# Substitutions in a minibinder against nitrile hydratase subunit beta

The target is bacterial nitrile hydratase subunit beta, possibly a single domain of it.

Target sequence: MTTKKLRHDPEAVSFSQARDEMFSHILRCGVIDALPEHQKDWFDDTMLYLADRYEDLTKEELEQLRVLGERFSQPVQRKSETAVSGAA

Starting binder: PSIIDLFPEFRRLFAAGRPEDFIRMMDLLQEMAFHVSPETGREFSRLWAEVKRNIPPDDHEGLLRALIRLLGSYFDPILDAYDAALAAQ

Co-folded model of the target and the binder:
Amino acid sequence: MTTKKLRHDPEAVSFSQARDEMFSHILRCGVIDALPEHQKDWFDDTMLYLADRYEDLTKEELEQLRVLGERFSQPVQRKSETAVSGAA
Amino acid sequence: PSIIDLFPEFRRLFAAGRPEDFIRMMDLLQEMAFHVSPETGREFSRLWAEVKRNIPPDDHEGLLRALIRLLGSYFDPILDAYDAALAAQ
Repeated sequence: MTTKKLRHDPEAVSFSQARDEMFSHILRCGVIDALPEHQKDWFDDTMLYLADRYEDLTKEELEQLRVLGERFSQPVQRKSETAVSGAA
Repeated sequence: PSIIDLFPEFRRLFAAGRPEDFIRMMDLLQEMAFHVSPETGREFSRLWAEVKRNIPPDDHEGLLRALIRLLGSYFDPILDAYDAALAAQ
């Protein structure tokens, strides 16, 4: 037993490529700090795009990518204090 | 500066996406890598030094590719450290 290079699924290369592409799109499209409904629509579209381009990704891997992207882009309303300022 | 301050600053520069900020973004990732562990910080520092040797500072496409690769490679442990710091507050 010596094949310890990762023991992850063989889609690790496709996952890394899709992740890098997702971060590149986040940088170019300015989704960070967008309103929550705009972020949701953006990620809905982006995950469909990535699923189509990277057909080897499982649904679990696509969910992991979405979580990573949403955590990185963190919605403005993640706290319930948006009602305080309301008028940003 | 704690990782609680570093991560939002990195995210803000990333959202602006200005090429003149790519080197600063790398420096922020390096600092956050040291907050993960000394070993992680040393690994990142080696990779960043290699990028600086091979990619001129005005090669913005090269710097961006390196930034995306390093961000992707270290994002999980950095996010774990950030979440832990937030939970400790």

All structures and binding effects described here are predicted, and none has been measured.

## G17A and L64Y

The binder's loop residue Gly17 grazes target Leu27, and its Leu64, on helix 4, grazes target Leu27 and Arg28. What do larger side chains do here?

By the model, this mutant is less likely to bind than the starting design, which remains the reference. It has no reliable placement on the target, perhaps because of crowding near Leu27.

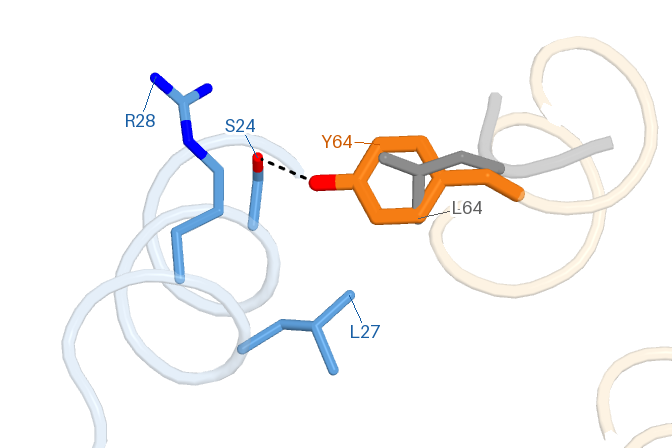
L64Y, with the old side chain gray, the new one orange, and target Ser24, Leu27 and Arg28 blue. Only one of the repeated predictions is pictured each time, with dashes for its possible hydrogen bonds; a bond that most other predictions lack is treated as absent in the text.

## F14W and I68R

Binder Phe14, on helix 1, rests against target Ile26, Leu27, Ile32 and Phe72. Binder Ile68, on helix 4, meets target Asp20 and Phe23. How do tryptophan and arginine compare?

Predicted binding becomes less likely, and the pose is uncertain. Arginine could in principle pair with Asp20, but either substitution may fit poorly on this largely hydrophobic surface.

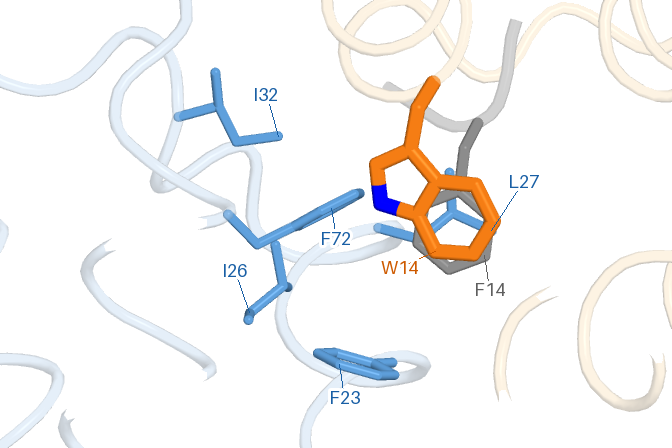
F14W among target Phe23, Ile26, Leu27, Ile32 and Phe72.

## R11W and L64W

On helix 1, binder Arg11 forms a salt bridge with target Asp33 and touches target Phe72, while binder Leu64 skims target Leu27 and Arg28. What if both become tryptophan?

The model rates this mutant less likely to bind and cannot place it firmly. The lost charge or either bulky ring could be responsible.

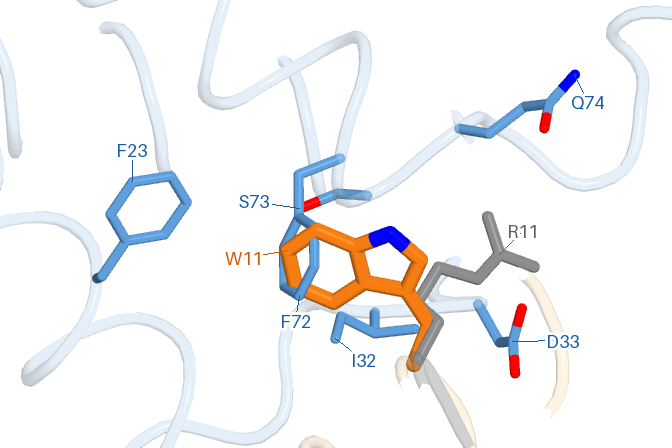
R11W overlaid on the reference pose, near target Ile32, Asp33 and Phe72.

## I68T and S73W

Binder Ile68 lies against target Asp20 and Phe23, and binder Ser73 just reaches target Arg19. What comes of shrinking one and enlarging the other?

Binding is computed to be less likely, with no dependable pose. Threonine offers Phe23 less hydrophobic surface, though the tryptophan may also interfere.

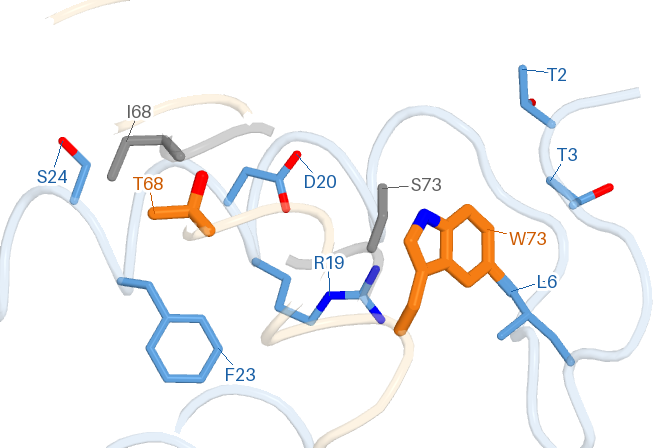
I68T and S73W, with target residues including Arg19, Asp20, Phe23 and Ser24.

## G17F and L71V

Binder Gly17 hardly meets target Leu27, whereas binder Leu71, on helix 4, leans on target Phe23. How does a ring in the loop fare alongside a shorter side chain on the helix?

This mutant is predicted to be less likely to bind, and its contacts are unresolved. Valine may fall short of Phe23, or the loop may need glycine's flexibility.

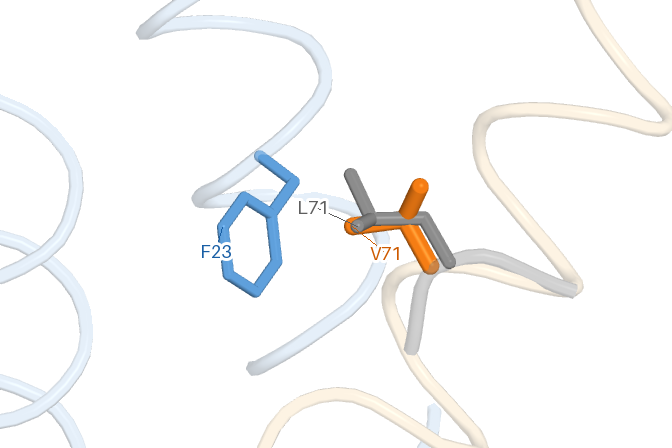
L71V beside target Phe23.

## T40D and G62A

The binder's Thr40, on helix 3, and Gly62, on helix 4, make no lasting contact with the target. Does substituting them matter?

By the model, binding is about as likely as before, and the reference stays. Neither new residue engages the target, which probably explains this. Binder Arg69 comes near the like-charged target Arg19 without an evident net cost.

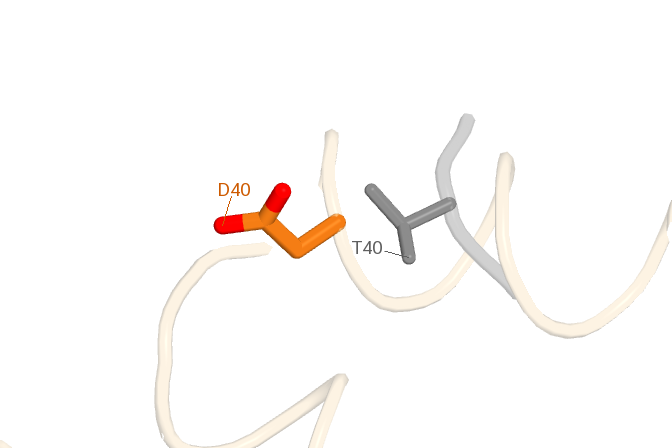
T40D, with no target residue near enough to draw.

## R11K and L64Q

Binder Arg11 pairs with target Asp33 and touches target Phe72, and binder Leu64 brushes target Leu27 and Arg28. What happens with lysine and glutamine?

The mutant is more likely to bind, by the model, and becomes the reference. Lys11 gives up the salt bridge, hydrogen-bonds to the backbone of target Phe72 and Gln74, and lies against target Phe72 and Val76. Gln64 settles on target Leu27, and binder Pro8 gains contact with Val76. Lysine's amine suits backbone carbonyls, a plausible source of the gain, but neither substitution is tested alone.

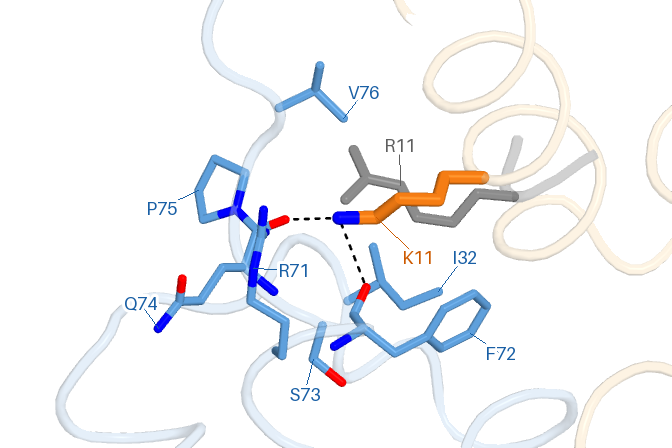
R11K, with target residues including Phe72, Gln74 and Val76.

## F14I and I68H

Binder Phe14 covers target Ile26, Leu27, Ile32 and Phe72, and binder Ile68 now spans target Asp20, Phe23 and Ser24. How do isoleucine and histidine serve?

The model finds binding less likely. Ile14 misses Ile26, and His68 trades Asp20 for Leu27. Binder Phe10 and Lys11 stop packing against target Phe72, and binder Gln64 leaves Leu27. A looser hydrophobic centre seems to outweigh gains elsewhere, including a salt bridge from binder Asp76 to target Arg71.

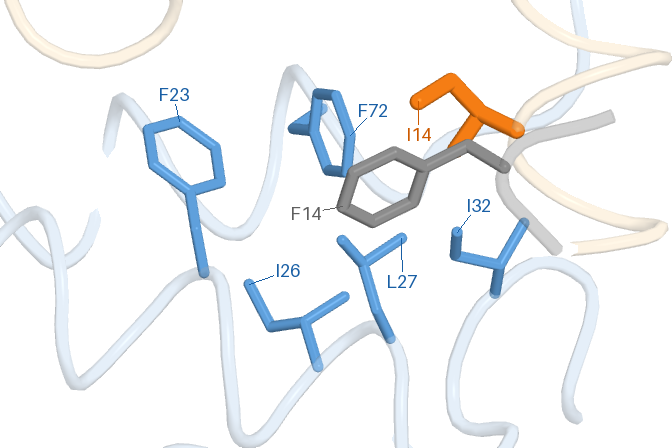
F14I among target Phe23, Ile26, Leu27, Ile32 and Phe72.

## P8L and G72W

Binder Pro8, on helix 1, touches target Val76, and binder Gly72, on helix 4, lightly meets target Arg19 and Phe23. What does added hydrophobic bulk do?

It leaves the mutant far less likely to bind in the prediction, with no clear pose. Glycine probably lets helix 4 approach closely, which tryptophan would prevent, although losing proline may contribute.

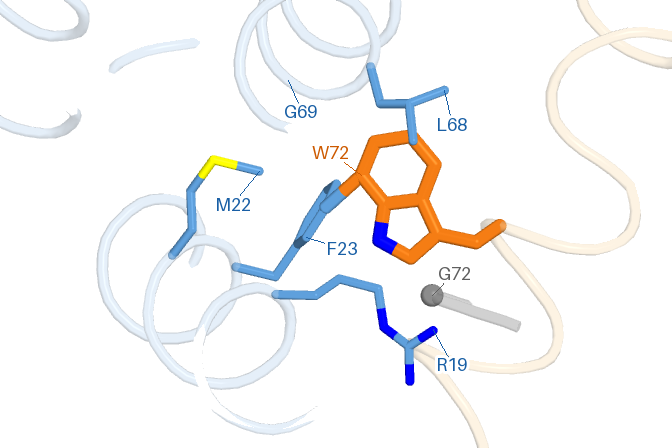
G72W, with target residues including Arg19, Met22 and Phe23.

## K11V and G72Q

Binder Lys11 hydrogen-bonds to the target backbone at Phe72 and Gln74, while binder Gly72 grazes target Arg19 and Phe23. What follows from valine and glutamine?

Modelled binding is far less likely, and no trustworthy complex emerges. Valine's side chain cannot make those hydrogen bonds, and glutamine may lack room.

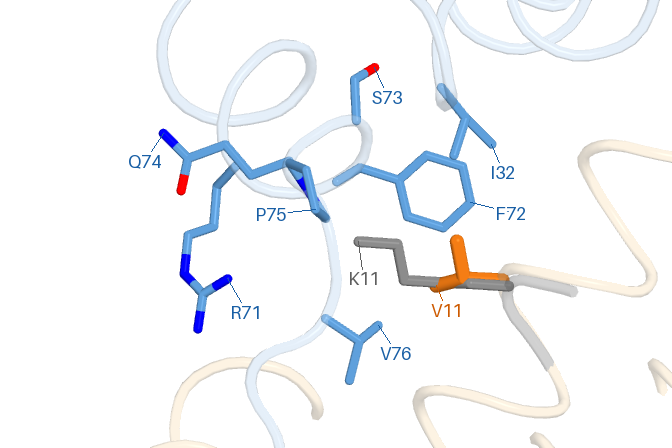
K11V overlaid on the reference pose, near target Phe72, Gln74 and Val76.

## A15G and F75R

Binder Ala15, on helix 1, touches target Ile32. Binder Phe75, on helix 4, nestles among target Phe23, Leu68 and Phe72. How do glycine and arginine fare?

The mutant is far less likely to bind, according to the model, and its placement is unsettled. Burying a charge in that hydrophobic patch would be costly, and glycine may also weaken helix 1.

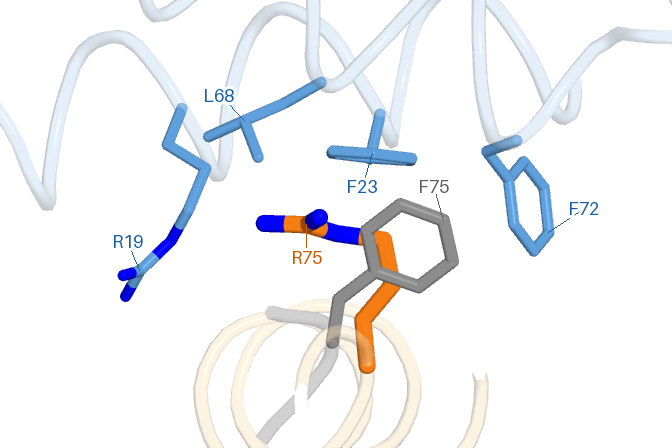
F75R among target Arg19, Phe23, Leu68 and Phe72.

## A15I and D83A

Binder Ala15 sits on target Ile32, and binder Asp83, on helix 4, forms a salt bridge with target Arg71. What if both become more hydrophobic?

The prediction is that binding is less likely. Ile15 reaches target Asp33 as well as Ile32, while Ala83 has no stable contact. The lost bridge may matter, as may a nonpolar group beside charged Asp33.

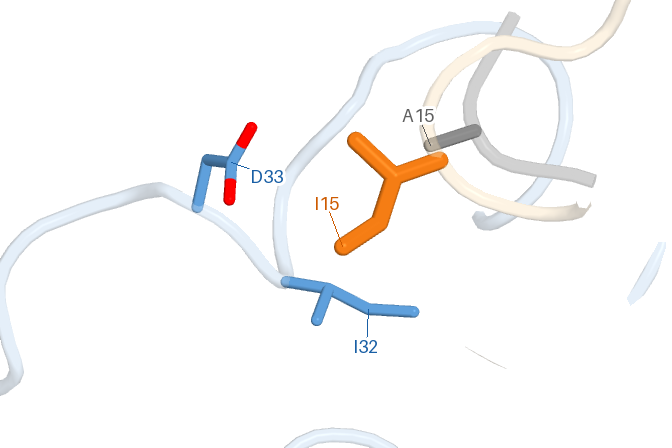
A15I beside target Ile32 and Asp33.

## I68Y and R69K

Binder Ile68 contacts target Asp20, Phe23 and Ser24, and its neighbour Arg69 only brushes Asp20. What do tyrosine and lysine change?

This mutant comes out less likely to bind in the model, without a reliable pose. Since lysine keeps the charge, tyrosine's bulk is the likelier cause, though that is unproven.

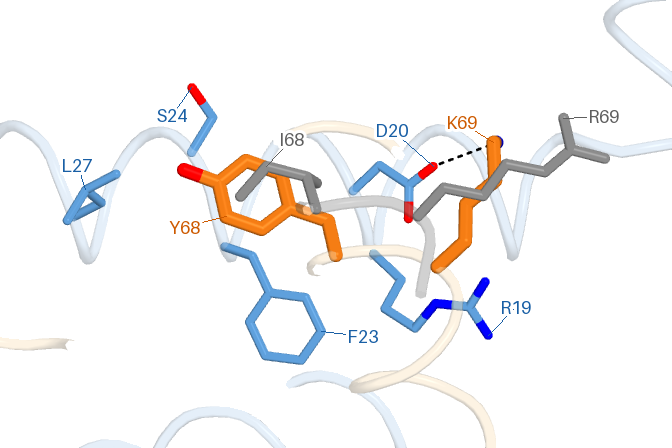
I68Y and R69K near target Arg19, Asp20, Phe23, Ser24 and Leu27.

## F14L and L79E

Binder Phe14 fits against target Ile26, Leu27, Ile32 and Phe72, and binder Leu79, on helix 4, lies along target Arg71. How does the target receive a leucine and a glutamate?

By the model, the mutant is less likely to bind. Its pose is too uncertain to show whether glutamate pairs with Arg71, and leucine may underfill the phenylalanine's site.

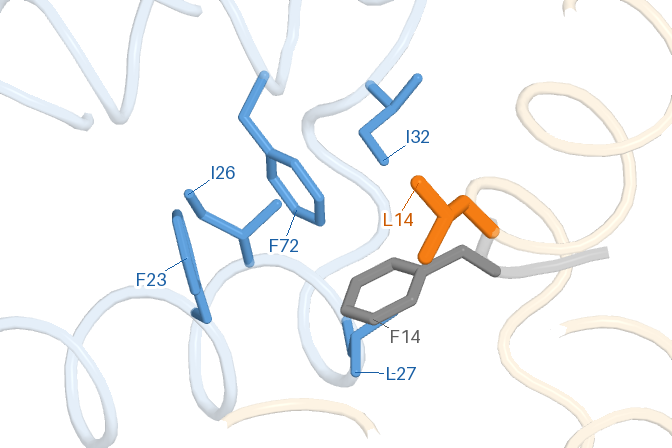
F14L among target Phe23, Ile26, Leu27, Ile32 and Phe72.

## D76E and L79W

On helix 4, binder Asp76 skims target Gln64 and Leu68, and binder Leu79 rests on target Arg71. What comes of enlarging both?

The model makes this mutant far more likely to bind, and it becomes the reference. Glu76 now lies against Leu68, and both Trp79 and binder Phe75 contact Arg71, which loses its salt bridge to binder Asp83. Aromatic rings suit arginine's flat, charged end, and glutamate reaches farther than aspartate, so either substitution or both may help.

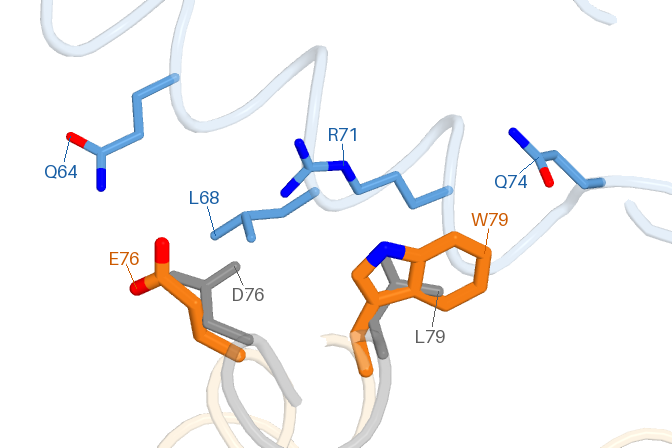
L79W and D76E near target Gln64, Leu68, Arg71 and Gln74.

## G72D and Q89P

The backbone of binder Gly72 hydrogen-bonds to target Arg19, and the binder's terminal Gln89 grazes target Lys79. What do aspartate and proline bring?

Predicted binding is far less likely. Asp72 forms a salt bridge with Arg19 in place of the backbone bond, and Pro89 makes no lasting contact. Binder Trp79 and Tyr82 gain target Phe72 and Val76 respectively, but binder Glu76 loses target Leu68. These contacts hardly explain so large a drop, though a side chain at position 72 may disturb how helix 4 sits.

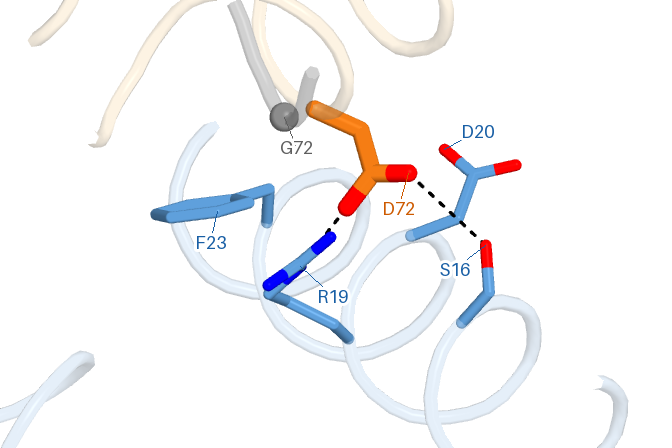
G72D near target Ser16, Arg19, Asp20 and Phe23.

## I68Y and L71A

Binder Ile68 meets target Asp20, Phe23 and Ser24, and binder Leu71 now touches target Phe23 and Phe72. What if bulk shifts from one position to the other?

The computed result is a mutant far less likely to bind, with unresolved contacts. Tyrosine may crowd Phe23 while alanine leaves a gap beside it.

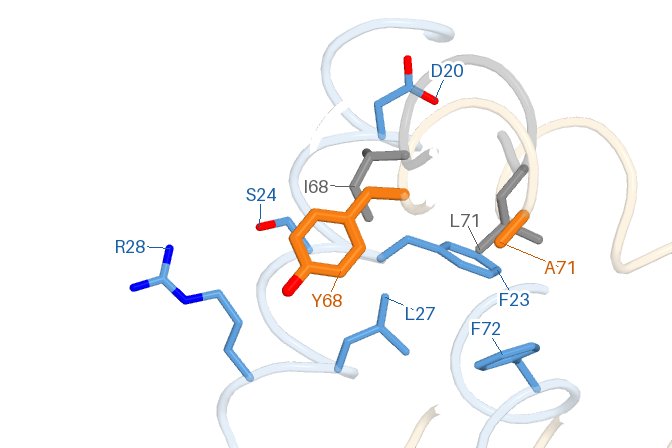
I68Y and L71A, with target residues including Asp20, Phe23, Ser24 and Phe72.

## F14R and L71F

Binder Phe14 occupies the patch of target Ile26, Leu27, Ile32 and Phe72, and binder Leu71 adjoins target Phe23 and Phe72. How do arginine and phenylalanine compare?

Binding is far less likely, by the model, and no convincing pose appears. Arginine probably suits this nonpolar patch poorly, and the new ring may overfill its site.

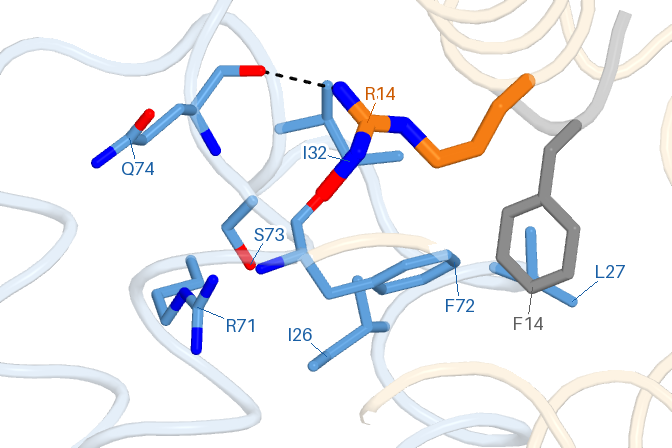
F14R, with target residues including Ile26, Leu27, Ile32 and Phe72.

## What this target wants from a binder

The best design by prediction carries R11K, L64Q, D76E and L79W, and is modelled as far more likely to bind than the start.

Final binder: PSIIDLFPEFKRLFAAGRPEDFIRMMDLLQEMAFHVSPETGREFSRLWAEVKRNIPPDDHEGLQRALIRLLGSYFEPIWDAYDAALAAQ

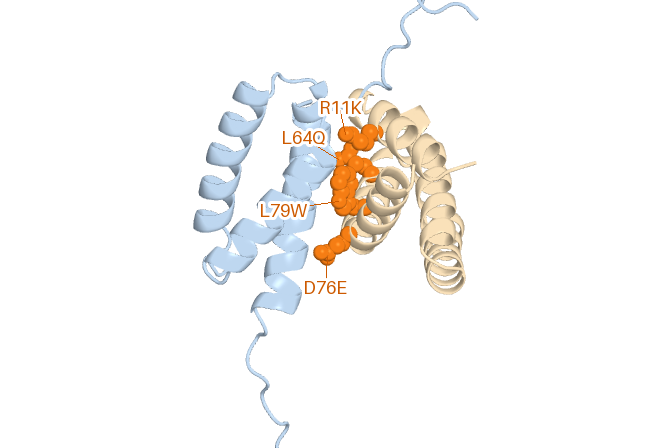
The final complex, with the target pale blue, the binder pale orange, and side chains that differ from the start as orange spheres.

The predictions favor a closely fitted hydrophobic centre, with binder Phe14 against target Ile26, Leu27, Ile32 and Phe72, and binder Ile68, Leu71 and Phe75 around target Phe23. They also favor glycine at binder position 72, beside target Arg19.

Around that centre, the preferred binder has lysine at 11 for the target backbone, alanine at 15 for target Ile32, glutamine at 64 for target Leu27, glutamate at 76 for target Leu68, and tryptophan at 79 for target Arg71. Because the substitutions come in pairs, each individual preference is an inference.

The predictions discourage charging or resizing the central hydrophobic residues, or giving binder position 72 a side chain. Salt bridges alone are a poor guide here, since both mutants with better predicted binding give one up.